A valine on a helix of the target, an AlpA family phage regulatory protein from Burkholderiales, offered a small greasy patch in an otherwise highly charged site. The binder was an antibody Fv.

Target: MAEKTNVVSIKPAYLDRHSVAAFVSLSVVAMERAVVAGTFPKPRQLTKQRVGWLVRDVEAWCESRPTSSILPVANCGQRAELVGQALQP

Starting antibody: VH: QVQLVQSGAEVKKPGASVKVSCKASGYTFTDYLMHWVRQAPGQRLEWMGWIFPDDGLTKYSQKFQGRVTITRDTSASTAYMELSSLRSEDTAVYYCAGVDKELGLYLTLAYWGQGTLVTVSS VL: DIQMTQSPSTLSASVGDRVTITCRASQSINYYLAWYQQKPGKAPKLLIYDASNLQSGVPSRFSGSGSGTEFTLTISSLQPDDFATYYCQQDNGQPLTFGQGTKVEIK

All structures and binding effects described here came from calculation rather than experiment. Numbering is sequential along each chain. Antibody residues are marked HC (heavy chain) or LC (light chain), and unmarked residues are the target's.

At the start, that valine, V36, was surrounded by HC L33, W50, F52 and Y106. On the same helix, R33 formed salt bridges with HC D54 and D55, while E32 engaged HC K101 and Y106. The light chain reached K42, on a loop, and Q45, on a strand. Each variant was compared with the baseline, the best design up to that point.

LC D91E, in CDR-L3, left predicted affinity about the same. The aspartate had held K42 through a salt bridge and a backbone hydrogen bond, whereas the longer glutamate only grazed it. New contacts, from the LC N92 backbone to K42 and from HC L103 to Q49, may have compensated.

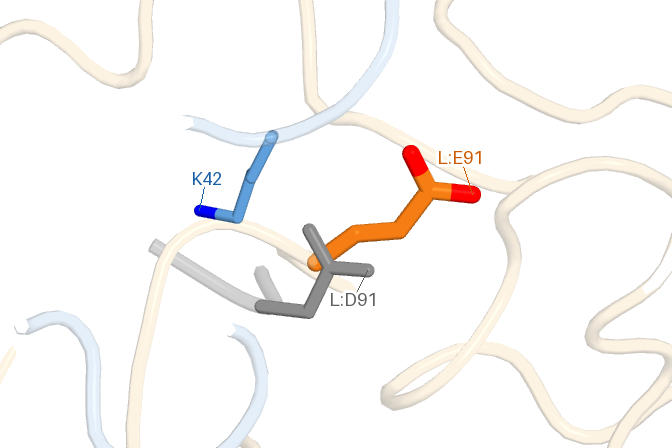
LC D91E beside K42, with the old side chain in gray, the new one in orange and the target in blue. Here and below, any dashes link polar atoms that lie close in one sampled model; a bond that most other predictions lack is treated as absent in the text.

With HC F52Y, HC G104D, LC Y49E and LC D50S together, computed binding went down sharply. No reliable pose emerged. HC F52 had lain against R33 and V36, and LC Y49 against Q45, so added polarity may have disturbed both patches, though no single mutation could be blamed.

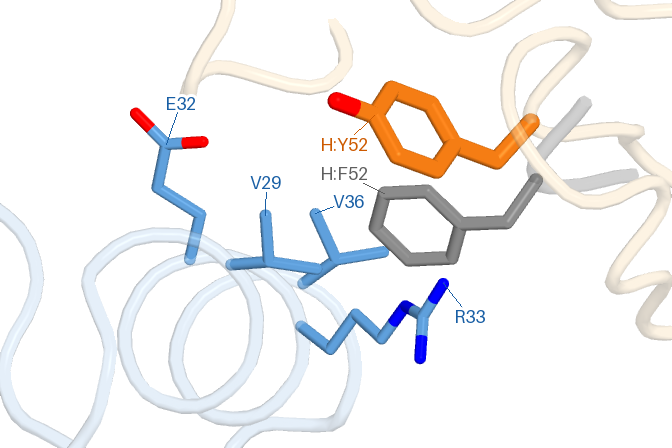
HC F52Y with V29, E32, R33 and V36.

LC Y32D, in CDR-L1, came out level in the prediction. The tyrosine had rested against K42, and the aspartate formed a salt bridge with it instead, while HC E102 paired with R17. Exposed charges give up water to pair, which may explain the even trade.

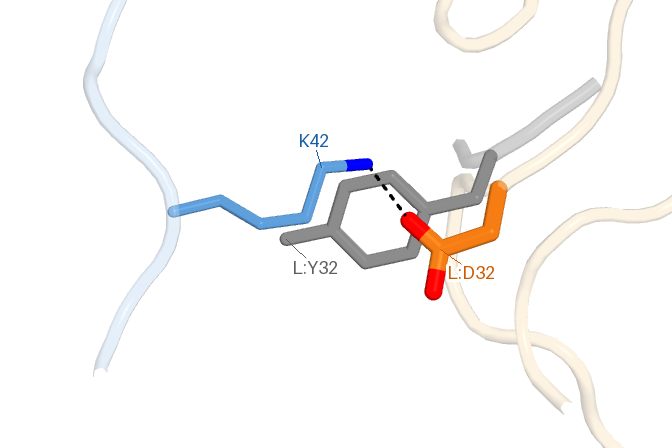
LC Y32D next to K42.

Combining HC L103E with LC Y32I, Y49L and D91S had a strongly negative predicted effect. The complex could not be placed with confidence. The set removed the aromatic rings beside K42 and Q45 along with the acid that paired with K42, perhaps too much support to lose at once.

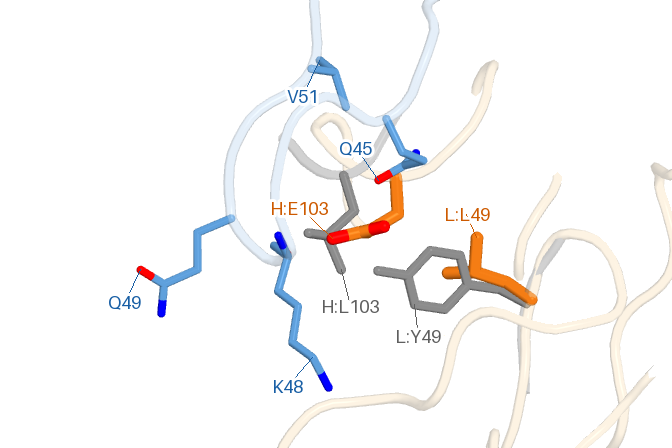
HC L103E and LC Y49L, laid onto the baseline pose, with Q45, K48, Q49 and V51.

For LC Y32H, computed binding held steady. Histidine kept a ring against K42 and added a hydrogen bond to it. The position seemed to accept several ways of meeting the lysine.

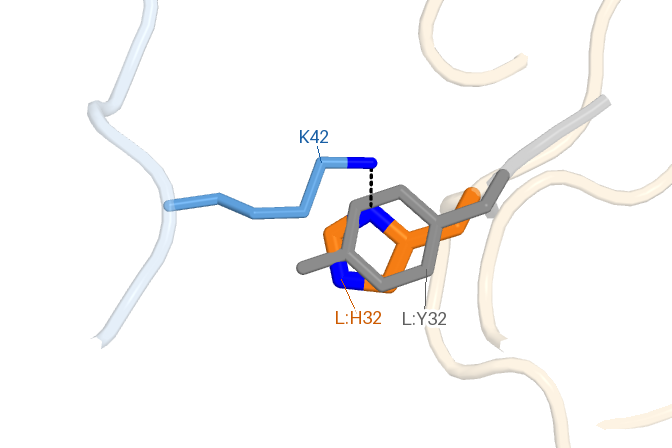
LC Y32H next to K42.

The variant carrying HC L33K, HC G104R, LC Y32F and LC L54H fell far behind in the prediction. Its pose was uncertain. Lysine put a charge where leucine had covered V36, and arginine added bulk where glycine had skimmed P43, Q45 and V51. Either could have hurt, but neither was tested alone.

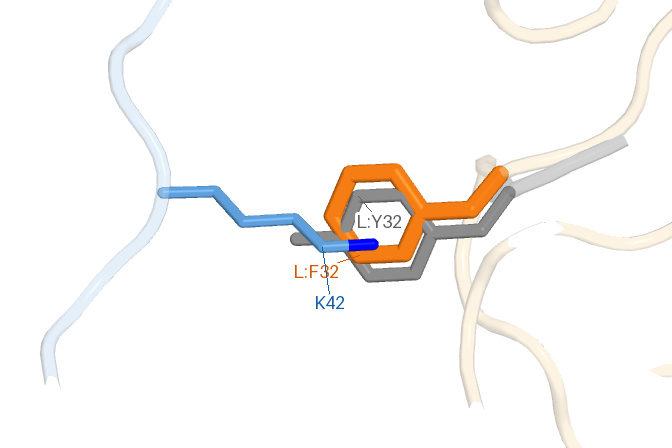
LC Y32F, laid onto the baseline pose, with K42.

HC K101R, in CDR-H3, increased predicted affinity and became the baseline. Arginine retained the salt bridge to E32 and the backbone hydrogen bond to R17, despite bringing its positive charge near R17. HC E102 also gained a salt bridge to R17, and HC L103 settled against Q49. The broad guanidinium group may have seated the whole loop better.

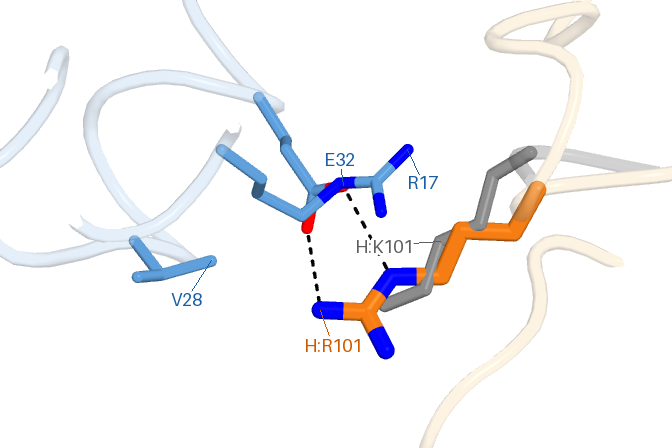
HC K101R among R17, V28 and E32.

When HC R101G followed, predicted affinity decreased steeply. No dependable pose remained. Glycine had no side chain to pair with E32, and its flexibility may also have loosened the backbone that bonded to R17.

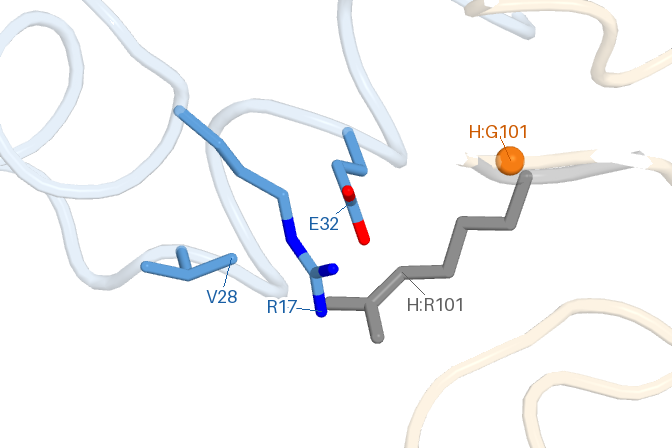
HC R101G among R17, V28 and E32.

The predicted effect of HC L103F, HC Y106F, LC Y49H and LC D50E was heavily negative. The model found no convincing arrangement. HC Y106 had hydrogen-bonded to E32 while lying against V35 and V36, so losing its hydroxyl was one plausible cause, and crowding from a ring at HC 103 was another.

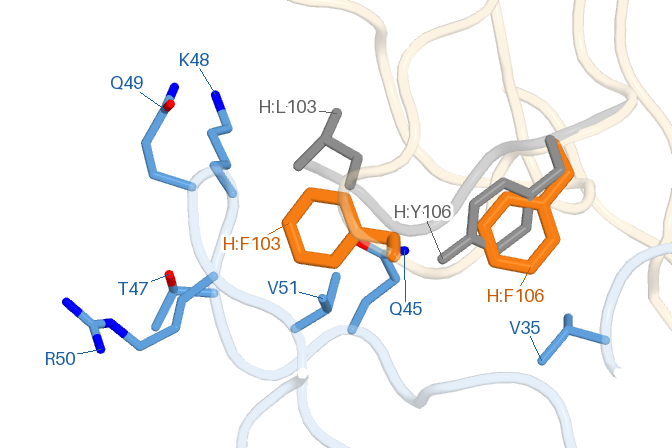
HC Y106F and L103F, laid onto the baseline pose, with V35, Q45, Q49 and V51 among the residues drawn.

LC Q94Y, in CDR-L3, came out ahead in the prediction and was carried forward. Like glutamine, tyrosine hydrogen-bonded to the backbone of V36. Elsewhere, LC N53 met Q45 and the salt bridge from LC D91 to K42 re-formed. The stiffer side chain may have steadied the light chain as a whole.

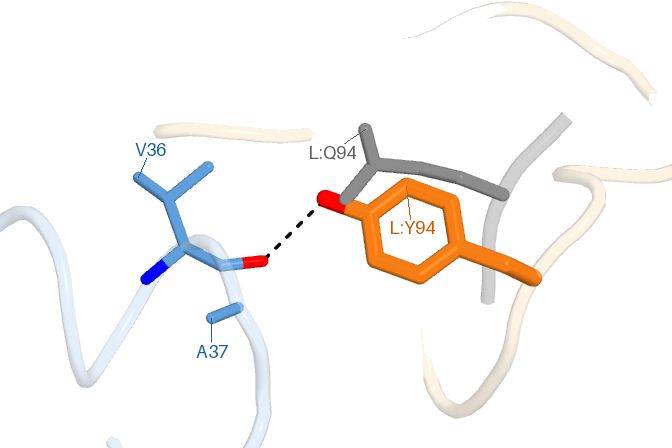
LC Q94Y beside V36 and A37.

HC R101N sent computed binding far down. Asparagine preserved the backbone bond to R17 but lost both the salt bridge and the packing with E32. LC Y94 picked up A37, while LC N53 left Q45. Together with the glycine result, this suggested that HC 101 needed a long, positive side chain.

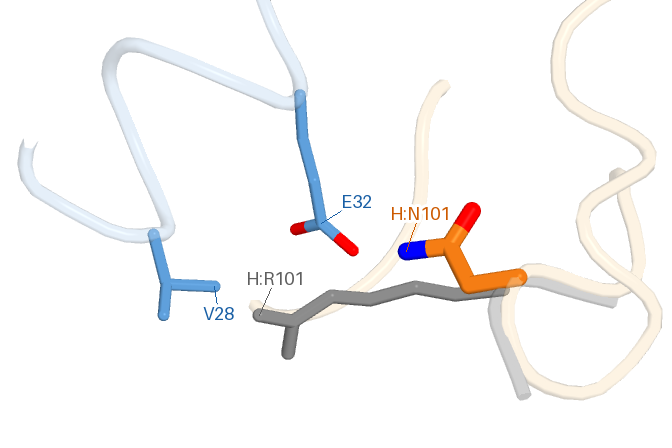
HC R101N with V28 and E32.

Under HC R101G, L103F and G104P plus LC Y31W, predicted affinity decreased greatly. No trustworthy pose was found. The glycine substitution had been very costly alone, so little could be learned about the changes to the neighboring loop residues or to LC Y31, which had hydrogen-bonded to R44.

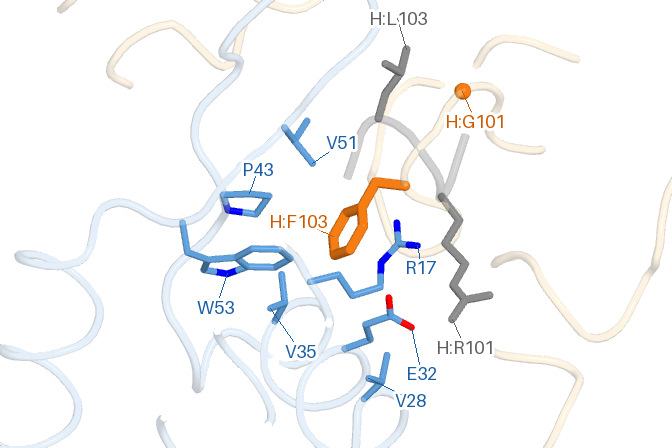
HC L103F and R101G with R17, E32, P43, V51 and W53 among the residues drawn.

LC D91E, tried on the current baseline, came out behind in the prediction. Glutamate kept the backbone hydrogen bond to K42 but again lacked the salt bridge, and this time no new contacts appeared. The shorter acid seemed to fit the spacing better.

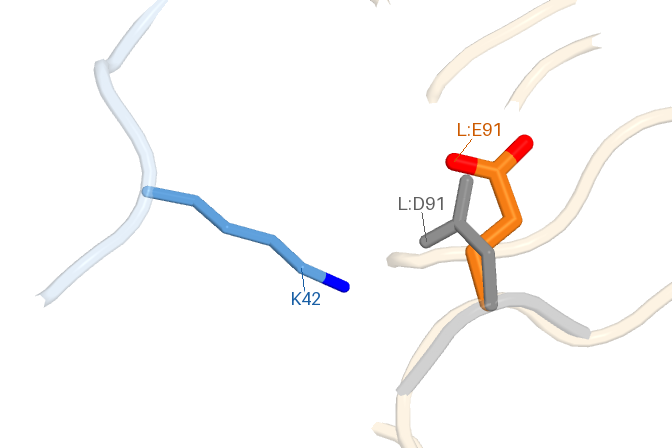
LC D91E near K42, with the earlier binder laid onto the new pose.

With HC Y32D, HC L57D, LC Y32D and LC Y49T, computed binding went up, making this variant the baseline. LC D32 and D50 both formed salt bridges to K42, though LC D91 lost its backbone bond there, and LC Y94 now lay against V36 and A37. The framework residue LC T49 only brushed Q45, where tyrosine had packed. HC 32, in CDR-H1, had no lasting contact before or after, and HC 57, in CDR-H2, stayed at the fringe of R33. Added negative charge plausibly suited this basic site, but LC Y32D alone had been neutral earlier, and the credit belonged to the set.

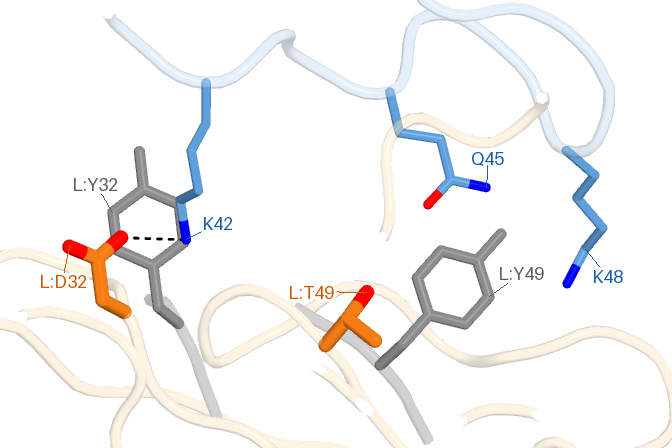
LC Y32D and Y49T with K42, Q45 and K48.

LC S52D, in CDR-L2, had an essentially neutral predicted effect. Neither residue made a stable contact with the target, so the extra charge was probably too distant to matter.

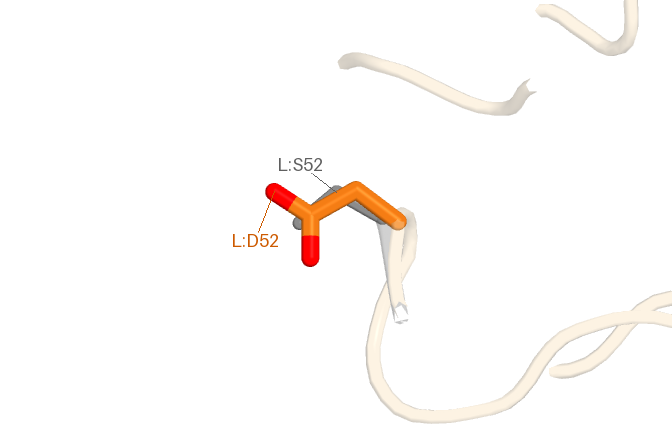
LC S52D, with no target residue near enough to draw.

HC D32L, D57L, L103R and L109F together left predicted affinity about where it was. HC R103 exchanged the leucine's contact with Q49 for a backbone hydrogen bond to Q45, while the other positions touched the target lightly or not at all. This hinted that the two heavy-chain aspartates were dispensable, although offsetting effects were possible.

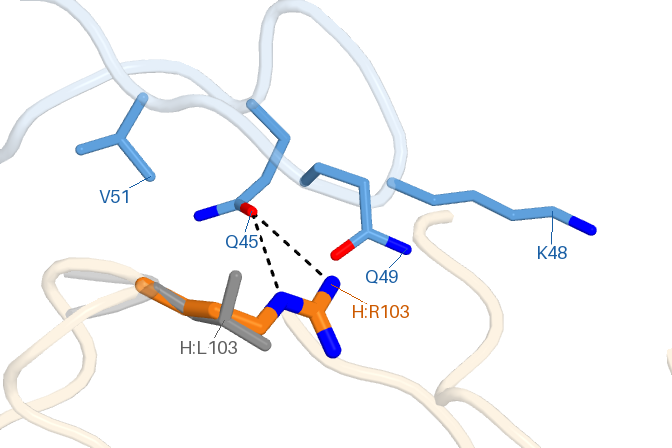
HC L103R with Q45, K48, Q49 and V51.

For LC Y94I, the predicted effect was negative. Isoleucine lost the hydrogen bond to the V36 backbone and the contacts with V36 and A37. Both glutamine and tyrosine had supplied that bond, so reach and a polar tip appeared to matter more than greasiness alone.

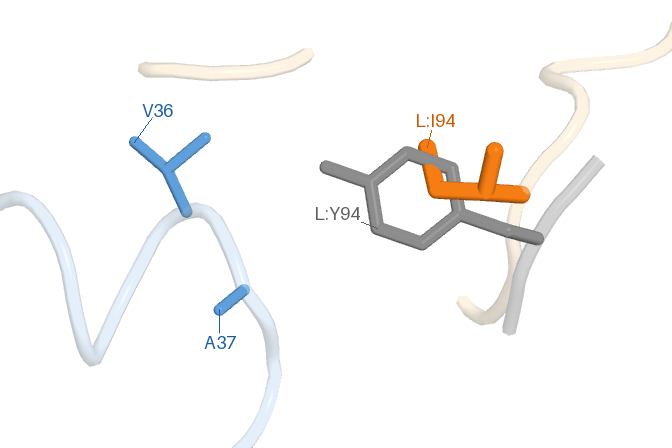
LC Y94I beside V36 and A37.

The best design overall carried HC Y32D, L57D and K101R with LC Y32D, Y49T and Q94Y. It came out far ahead of the starting antibody in the prediction, and its modelled interface was moderately confident.

Final antibody: VH: QVQLVQSGAEVKKPGASVKVSCKASGYTFTDDLMHWVRQAPGQRLEWMGWIFPDDGDTKYSQKFQGRVTITRDTSASTAYMELSSLRSEDTAVYYCAGVDRELGLYLTLAYWGQGTLVTVSS VL: DIQMTQSPSTLSASVGDRVTITCRASQSINYDLAWYQQKPGKAPKLLITDASNLQSGVPSRFSGSGSGTEFTLTISSLQPDDFATYYCQQDNGYPLTFGQGTKVEIK

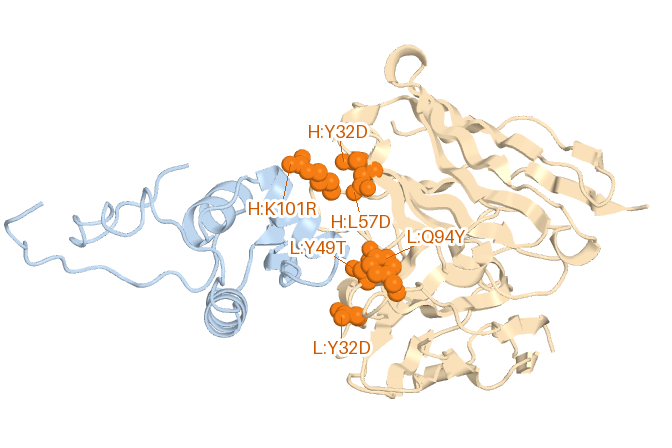
The final complex, with the target in pale blue, the antibody in pale orange and the side chains changed from the start as orange spheres.

For this target, the predictions favored a hydrophobic cover on V36 flanked by well-matched charges. HC L33, W50, F52 and Y106 supplied the cover, and LC 94 did best as a tyrosine that also bonded to the V36 backbone. E32 called for a long cation at HC 101, preferably arginine, with HC Y106 as a second partner. R33 was met by HC D54 and D55, and K42 by aspartates at LC 32, 50 and 91, with LC 32 the most forgiving of those tested singly. The predictions argued against short neutral residues at HC 101, isoleucine at LC 94 and a longer acid at LC 91. Less certainly, since these changes came only in groups, they also discouraged disturbing the V36 cover or replacing HC G104.